A site made largely of β-strands poses a mixed chemical problem: backbone groups need hydrogen-bond partners, hydrophobic side chains need cover, and the charged residues among them are costly to bury unpaired. The target here was the CRISPR-associated endoribonuclease Cas2 from Neisseriaceae, and the binder was a 91-residue minibinder. All structures and outcomes below came from a prediction model, not measurement, and real binding may differ.

Target sequence: MRWLIAYDIADTARLQRAYRILCNHALPLQNSVFLLAGSAEDYRQCLDELLPKLHSKQDDLRIYPLPGGGFSRSLGKDGMPEGVYLALPE

Starting binder: GIIITVKPEIKIGNTGINFIPIPIDGKTYPAILIITLDEDKNVVMATLVWEDDDGELIIVELGDKKYYEFEFLSKEETENDTIYRFRLTKK

Every replacement was in the binder. Each variant was built on and compared with the running best, initially the starting design.

The first variant, Leu57Ile, ranked about level with the start. In the binder's sixth strand, isoleucine lay against target Arg2 and Leu35 just as leucine had, so moving the branch point seemed to matter little. Leucine stayed.

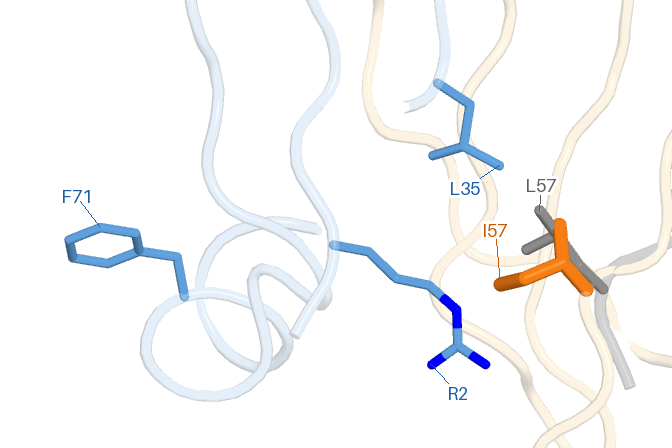
Leu57Ile beside target Arg2, Leu35 and Phe71, with the old side chain gray, the new one orange and target residues blue. These views use one predicted model apiece and draw its polar contacts as dashes; some don't hold up in repeat predictions, and the text doesn't count them.

Ile34Trp was a large predicted loss. Ile34, in the fourth strand, had rested against target Gln30 and Val33, and with tryptophan the model could not place the binder reliably. The indole was probably too bulky for that space.

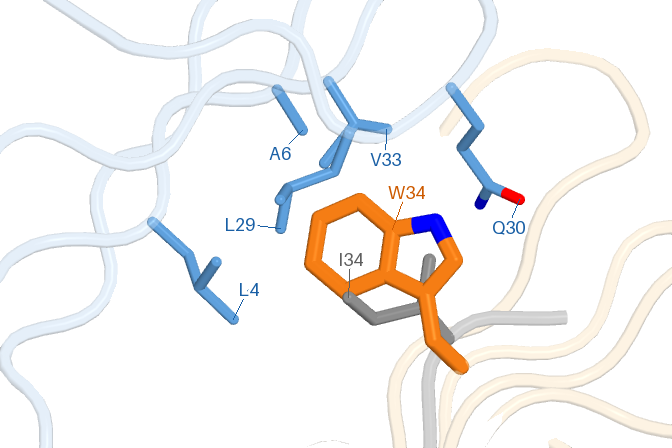
Ile34Trp with target Leu4, Leu29, Gln30 and Val33.

Leu57Val made no appreciable difference to the ranking. The shorter side chain still reached target Arg2 but lost Leu35, while binder Pro30 picked up target Pro67. Contact with Leu35 looked dispensable, and the running best stood.

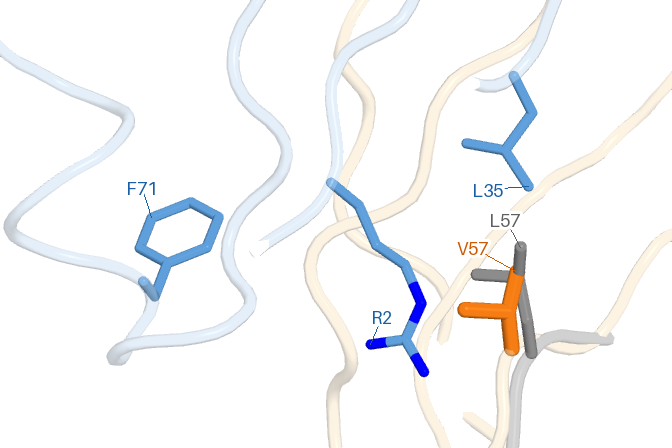
Leu57Val near target Arg2, Leu35 and Phe71.

Ile3Tyr/Thr15Pro/Ile34Gly was far less likely to bind, by the model, and gave no dependable complex. Ile3 had paired its backbone with target Leu88, Thr15 had grazed target Gln30 and Val33, and Ile34 had covered those two. Glycine strips away that cover and proline disrupts strand hydrogen bonding, but no one replacement could be blamed.

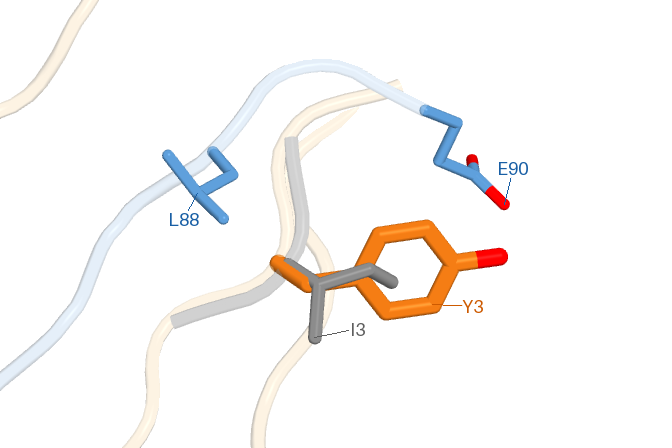
Ile3Tyr near target Leu88 and Glu90, with the variant laid onto the earlier design's pose.

With Lys27Tyr, predicted binding was essentially unchanged. Neither side chain at this fourth-strand position held a consistent contact with the target, and binder Pro21 lost its contact with target Tyr85 at no evident cost. Lysine was retained.

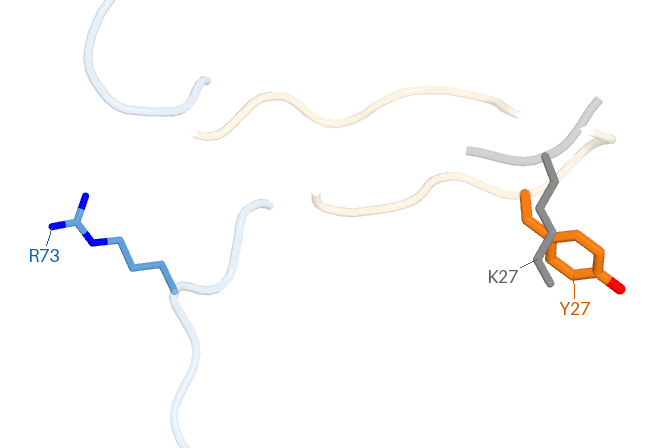
Lys27Tyr and target Arg73.

Phe19Tyr/Pro23Ala ranked on a par with the running best and was not kept. In the third strand, Phe19 had touched target Met80 and Pro81, whereas tyrosine touched only Pro81. Alanine gave up Pro23's contacts with target Ala87, Leu88 and Pro89, suggesting that these contributed little.

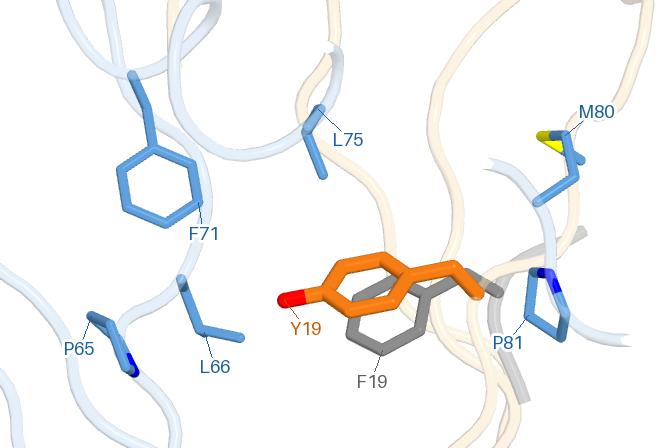
Phe19Tyr among target Leu66, Phe71, Leu75, Met80 and Pro81.

Lys11Arg/Ile22Val/Leu57Lys was a poorer predicted binder, and its placement was uncertain. Previously, Lys11 had made a backbone hydrogen bond to target Arg62, and Ile22 had brushed target Ala87. Lysine at 57 would put a positive charge beside target Arg2, a plausible source of repulsion, though it was not tested alone.

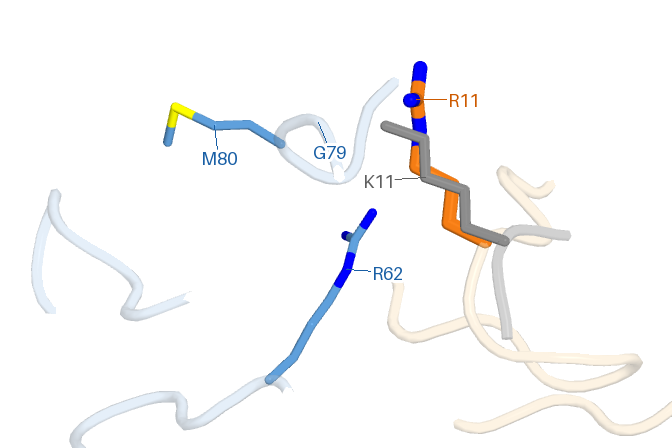
Lys11Arg near target Arg62, Gly79 and Met80.

Ile3Thr brought neither a predicted gain nor a loss, so isoleucine remained. This first-strand position kept its backbone pairing with target Leu88 and traded nonpolar contact with target Glu90 for a hydrogen bond. Either of these β-branched, strand-favoring residues apparently served.

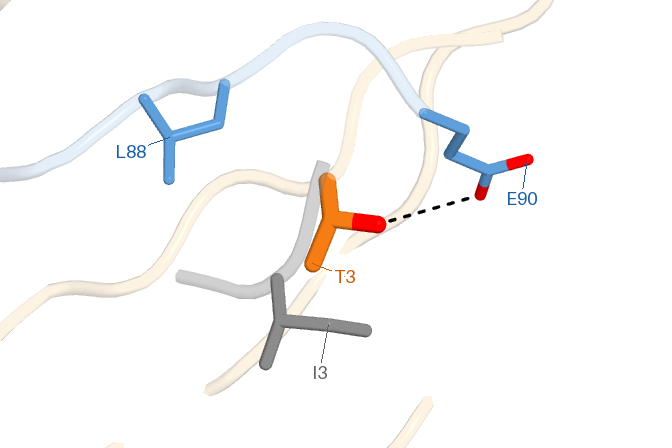
Ile3Thr beside target Leu88 and Glu90.

Glu9Thr/Glu61Lys ranked better and became the running best. Thr9, in a loop, kept the contact with target Glu82 and added a hydrogen bond to the backbone of target Gly83. In the sixth strand, Lys61 hydrogen-bonded to the backbone of target Leu29, a residue the glutamate had only skimmed. Either bond might have helped, as might removing a negative charge beside Glu82.

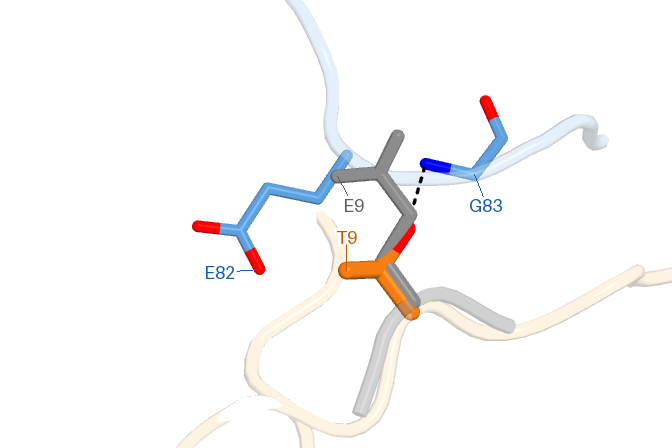
Glu9Thr with target Glu82 and Gly83.

Ile12Asn/Ile17Met was expected to reduce affinity sharply, and the model found no convincing arrangement for it. Ile12, in the second strand, had nestled against target Ala6, Tyr7, Asp8 and Arg62, while Ile17, in the third, had covered target Leu4, Ala6 and Tyr64. A polar amide and a flexible methionine probably fitted this surface less well, although their effects could not be separated.

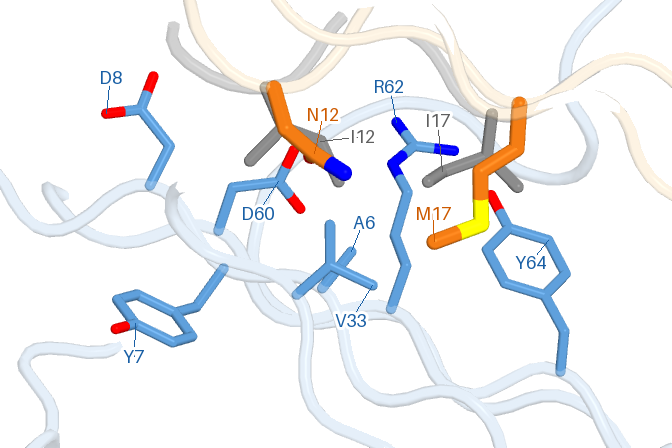
Ile12Asn/Ile17Met with target Ala6, Tyr7, Asp8, Arg62 and Tyr64.

Lys7Arg/Gly55Asp left the ranking about where it was and was dropped. Arg7, in a loop, lost lysine's backbone pairing with target Val84 and only skirted that region. Asp55 preserved glycine's backbone hydrogen bond to target Arg2, but its carboxylate formed no salt bridge.

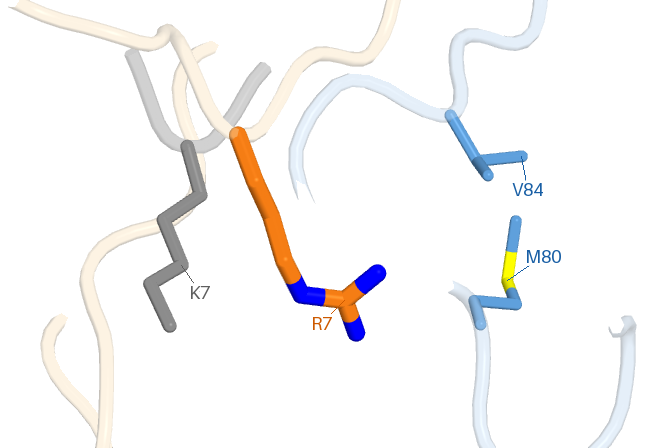
Lys7Arg near target Met80 and Val84.

Lys11His/Pro21Asn/Thr36Glu was a predicted gain, and all three replacements were carried forward. His11 maintained the backbone bond to target Arg62. Where Pro21 had simply leaned on target Tyr85, asparagine hydrogen-bonded to it through both backbone and side chain. In the fourth strand, Glu36 bonded to target Asn31, whereas threonine had bonded to target Gln30. The added polar pairing may have helped, but the credit belonged to the set.

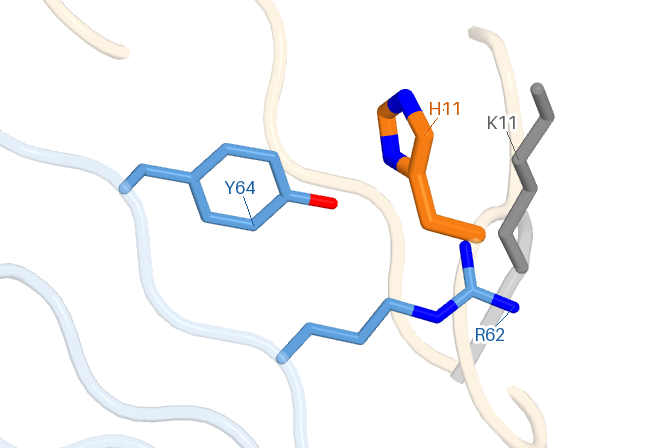
Lys11His beside target Arg62 and Tyr64.

Ile32Val/Glu79Asp was more likely to bind, by the model, and took over as the running best. Valine, in the fourth strand, loosened the contact that isoleucine had made with target Leu4 and Leu66, and loop position 79 had no lasting target contact either way. Binder Phe19 newly reached target Gly68, but the contacts did not clearly explain the improvement.

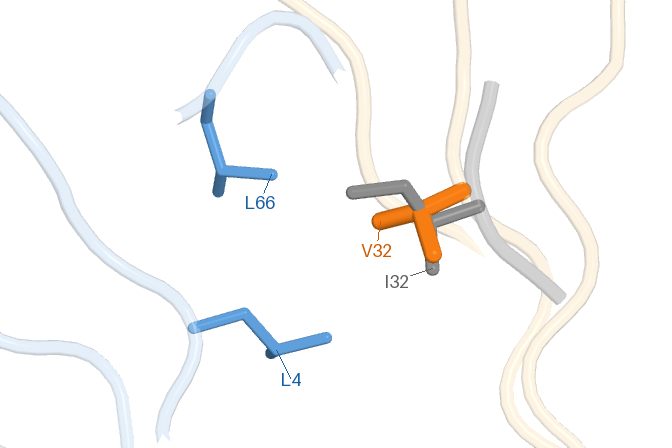
Ile32Val near target Leu4 and Leu66.

Ile4Val/Ile12Lys ranked much worse. Position 4 remained at the fringe of target Leu86 and Ala87. Ile12, however, had been touching target Ala6, Tyr7, Asp8, Asp60, Leu61 and Arg62, and lysine retained only Asp8. That lost packing was the likelier cause, and the nearby aspartates offered lysine no salt bridge in return.

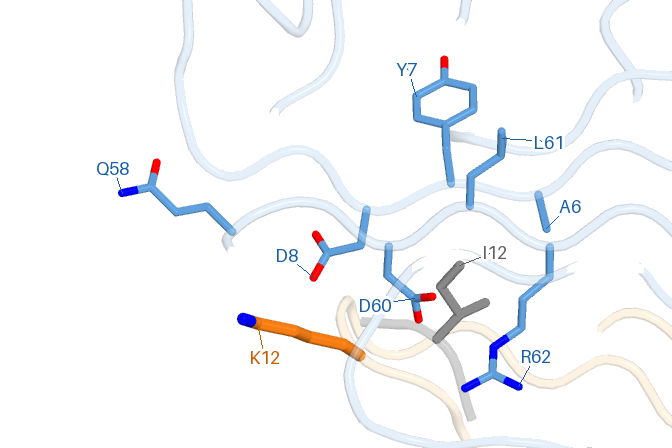
Ile12Lys among target Ala6, Tyr7, Asp8, Asp60, Leu61 and Arg62.

Leu57Asp was expected to enhance affinity and was adopted. Aspartate kept leucine's contacts with target Arg2 and Leu35 and added a salt bridge to Arg2. Binder Val49 and Glu51 also settled against target Leu29 and Arg2, respectively. Since isoleucine and valine had been neutral here, charge pairing was the most natural explanation for this single replacement's effect.

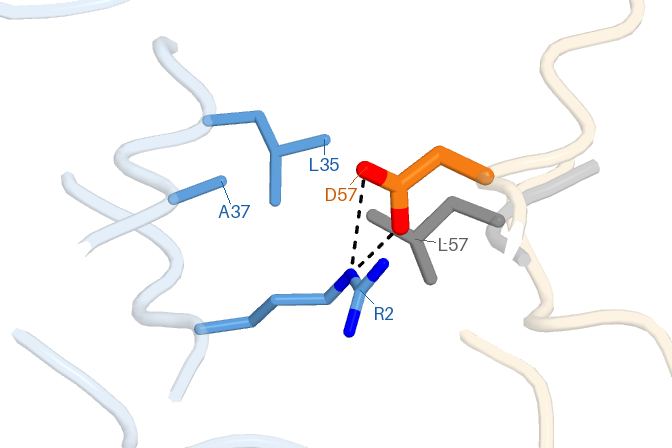
Leu57Asp with target Arg2, Leu35 and Ala37.

Phe19Ser/Ile34Ser gave a far poorer predicted binder. By this stage Phe19 lay against target Tyr64, Leu66, Gly68 and Gly69, while serine instead touched target Met80 and paired its backbone with target Pro81. Ser34 hydrogen-bonded to target Gln30 but gave up isoleucine's packing against it and against target Leu4 and Val33. The new hydrogen bonds apparently could not repay the lost hydrophobic cover.

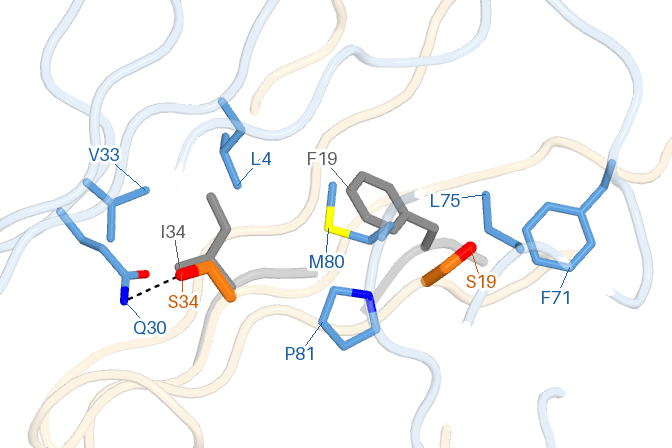
Phe19Ser/Ile34Ser with target Leu4, Gln30, Val33, Met80 and Pro81.

Gly16Ala/Ile35Leu ranked better and joined the running best. Position 16, in the third strand, made no persistent target contact before or after, and position 35, in the fourth, still only grazed target Gln30. The contacts did not account for the gain, although replacing glycine might have steadied the binder's own sheet.

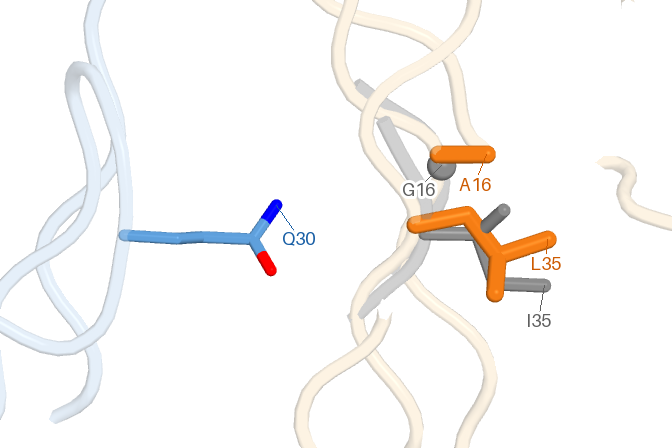
Gly16Ala/Ile35Leu and target Gln30.

For Val6Ala/His11Lys, the predicted change was negligible, and neither replacement was kept. Ala6 lost valine's faint contact with target Val84 and Tyr85. Lys11 lacked the backbone bond to target Arg62, while binder Ile10 gained contact with target Tyr64. Histidine therefore did not appear essential at 11.

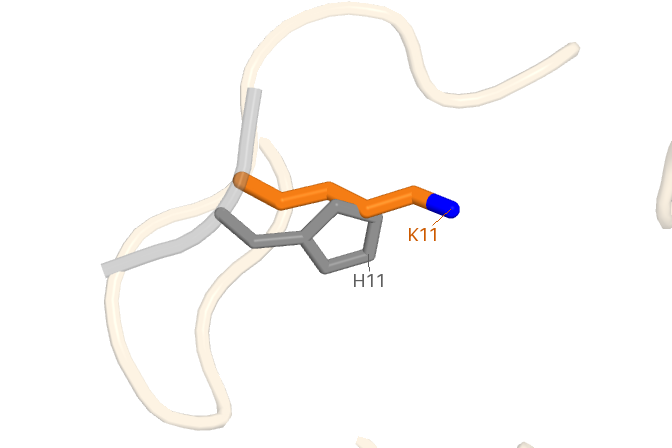
His11Lys, with no target residue close enough to be drawn.

Ile3Val/Ile4Val/Phe19Val produced a steep predicted loss. Val3 kept its contacts with target Leu88 and Glu90, and Val4 remained peripheral. Val19 touched target Phe71 and Met80 instead of the Tyr64, Gly68 and Gly69 that phenylalanine had covered. Losing the ring was the leading suspect, though Ile4Val, present in both this and an earlier losing variant, could not be cleared.

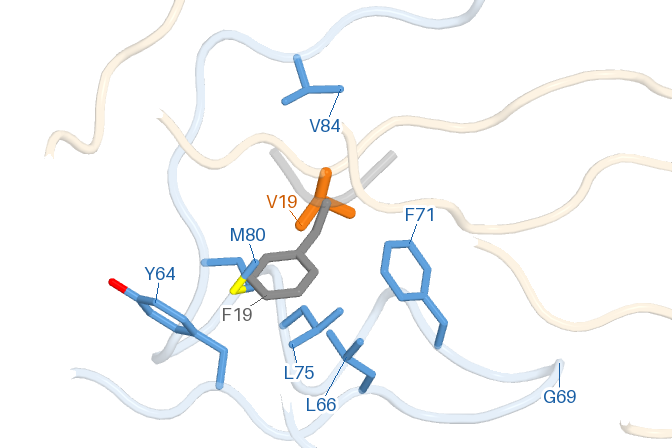
Phe19Val among target Tyr64, Leu66, Gly69, Phe71 and Met80.

The best design overall combined Glu9Thr/Glu61Lys, Lys11His/Pro21Asn/Thr36Glu, Ile32Val/Glu79Asp, Leu57Asp and Gly16Ala/Ile35Leu. It ranked far better than the start, and its interface was predicted with confidence.

Final binder: GIIITVKPTIHIGNTAINFINIPIDGKTYPAVLILELDEDKNVVMATLVWEDDDGEDIIVKLGDKKYYEFEFLSKEETDNDTIYRFRLTKK

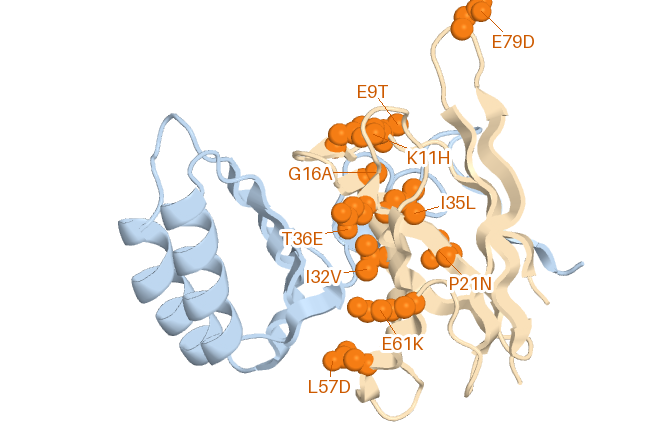
The whole final complex, with the target pale blue, the binder pale orange and side chains that differ from the start as orange spheres.

For this target, the predictions favored backbone pairing alongside a well-fitted hydrophobic center. Binder residues 1, 3, 5 and 7 paired with target Glu90, Leu88, Leu86 and Val84, with some tolerance for side-chain changes at 3 and 7. The center was best served by isoleucine at binder 12 against target Ala6 through Asp8 and Arg62, at 17 against target Leu4 and Tyr64, and at 34 against target Leu4, Gln30 and Val33. An aromatic ring was favored at binder 19, finally near target Tyr64, Gly68 and Gly69.

Around that center, the model favored polar groups with specific partners. The clearest case was aspartate at binder 57, which joined binder Glu51 in pairing with target Arg2. Binder Asn21, Glu36 and Lys61 hydrogen-bonded to target Tyr85, Asn31 and the Leu29 backbone, respectively, though each had arrived with other replacements.

The predictions argued most directly against tryptophan at binder 34. On the weaker evidence of combined replacements, they also disfavored glycine or serine there, polar or charged residues at 12, small side chains at 19, and a positive charge at 57 facing target Arg2.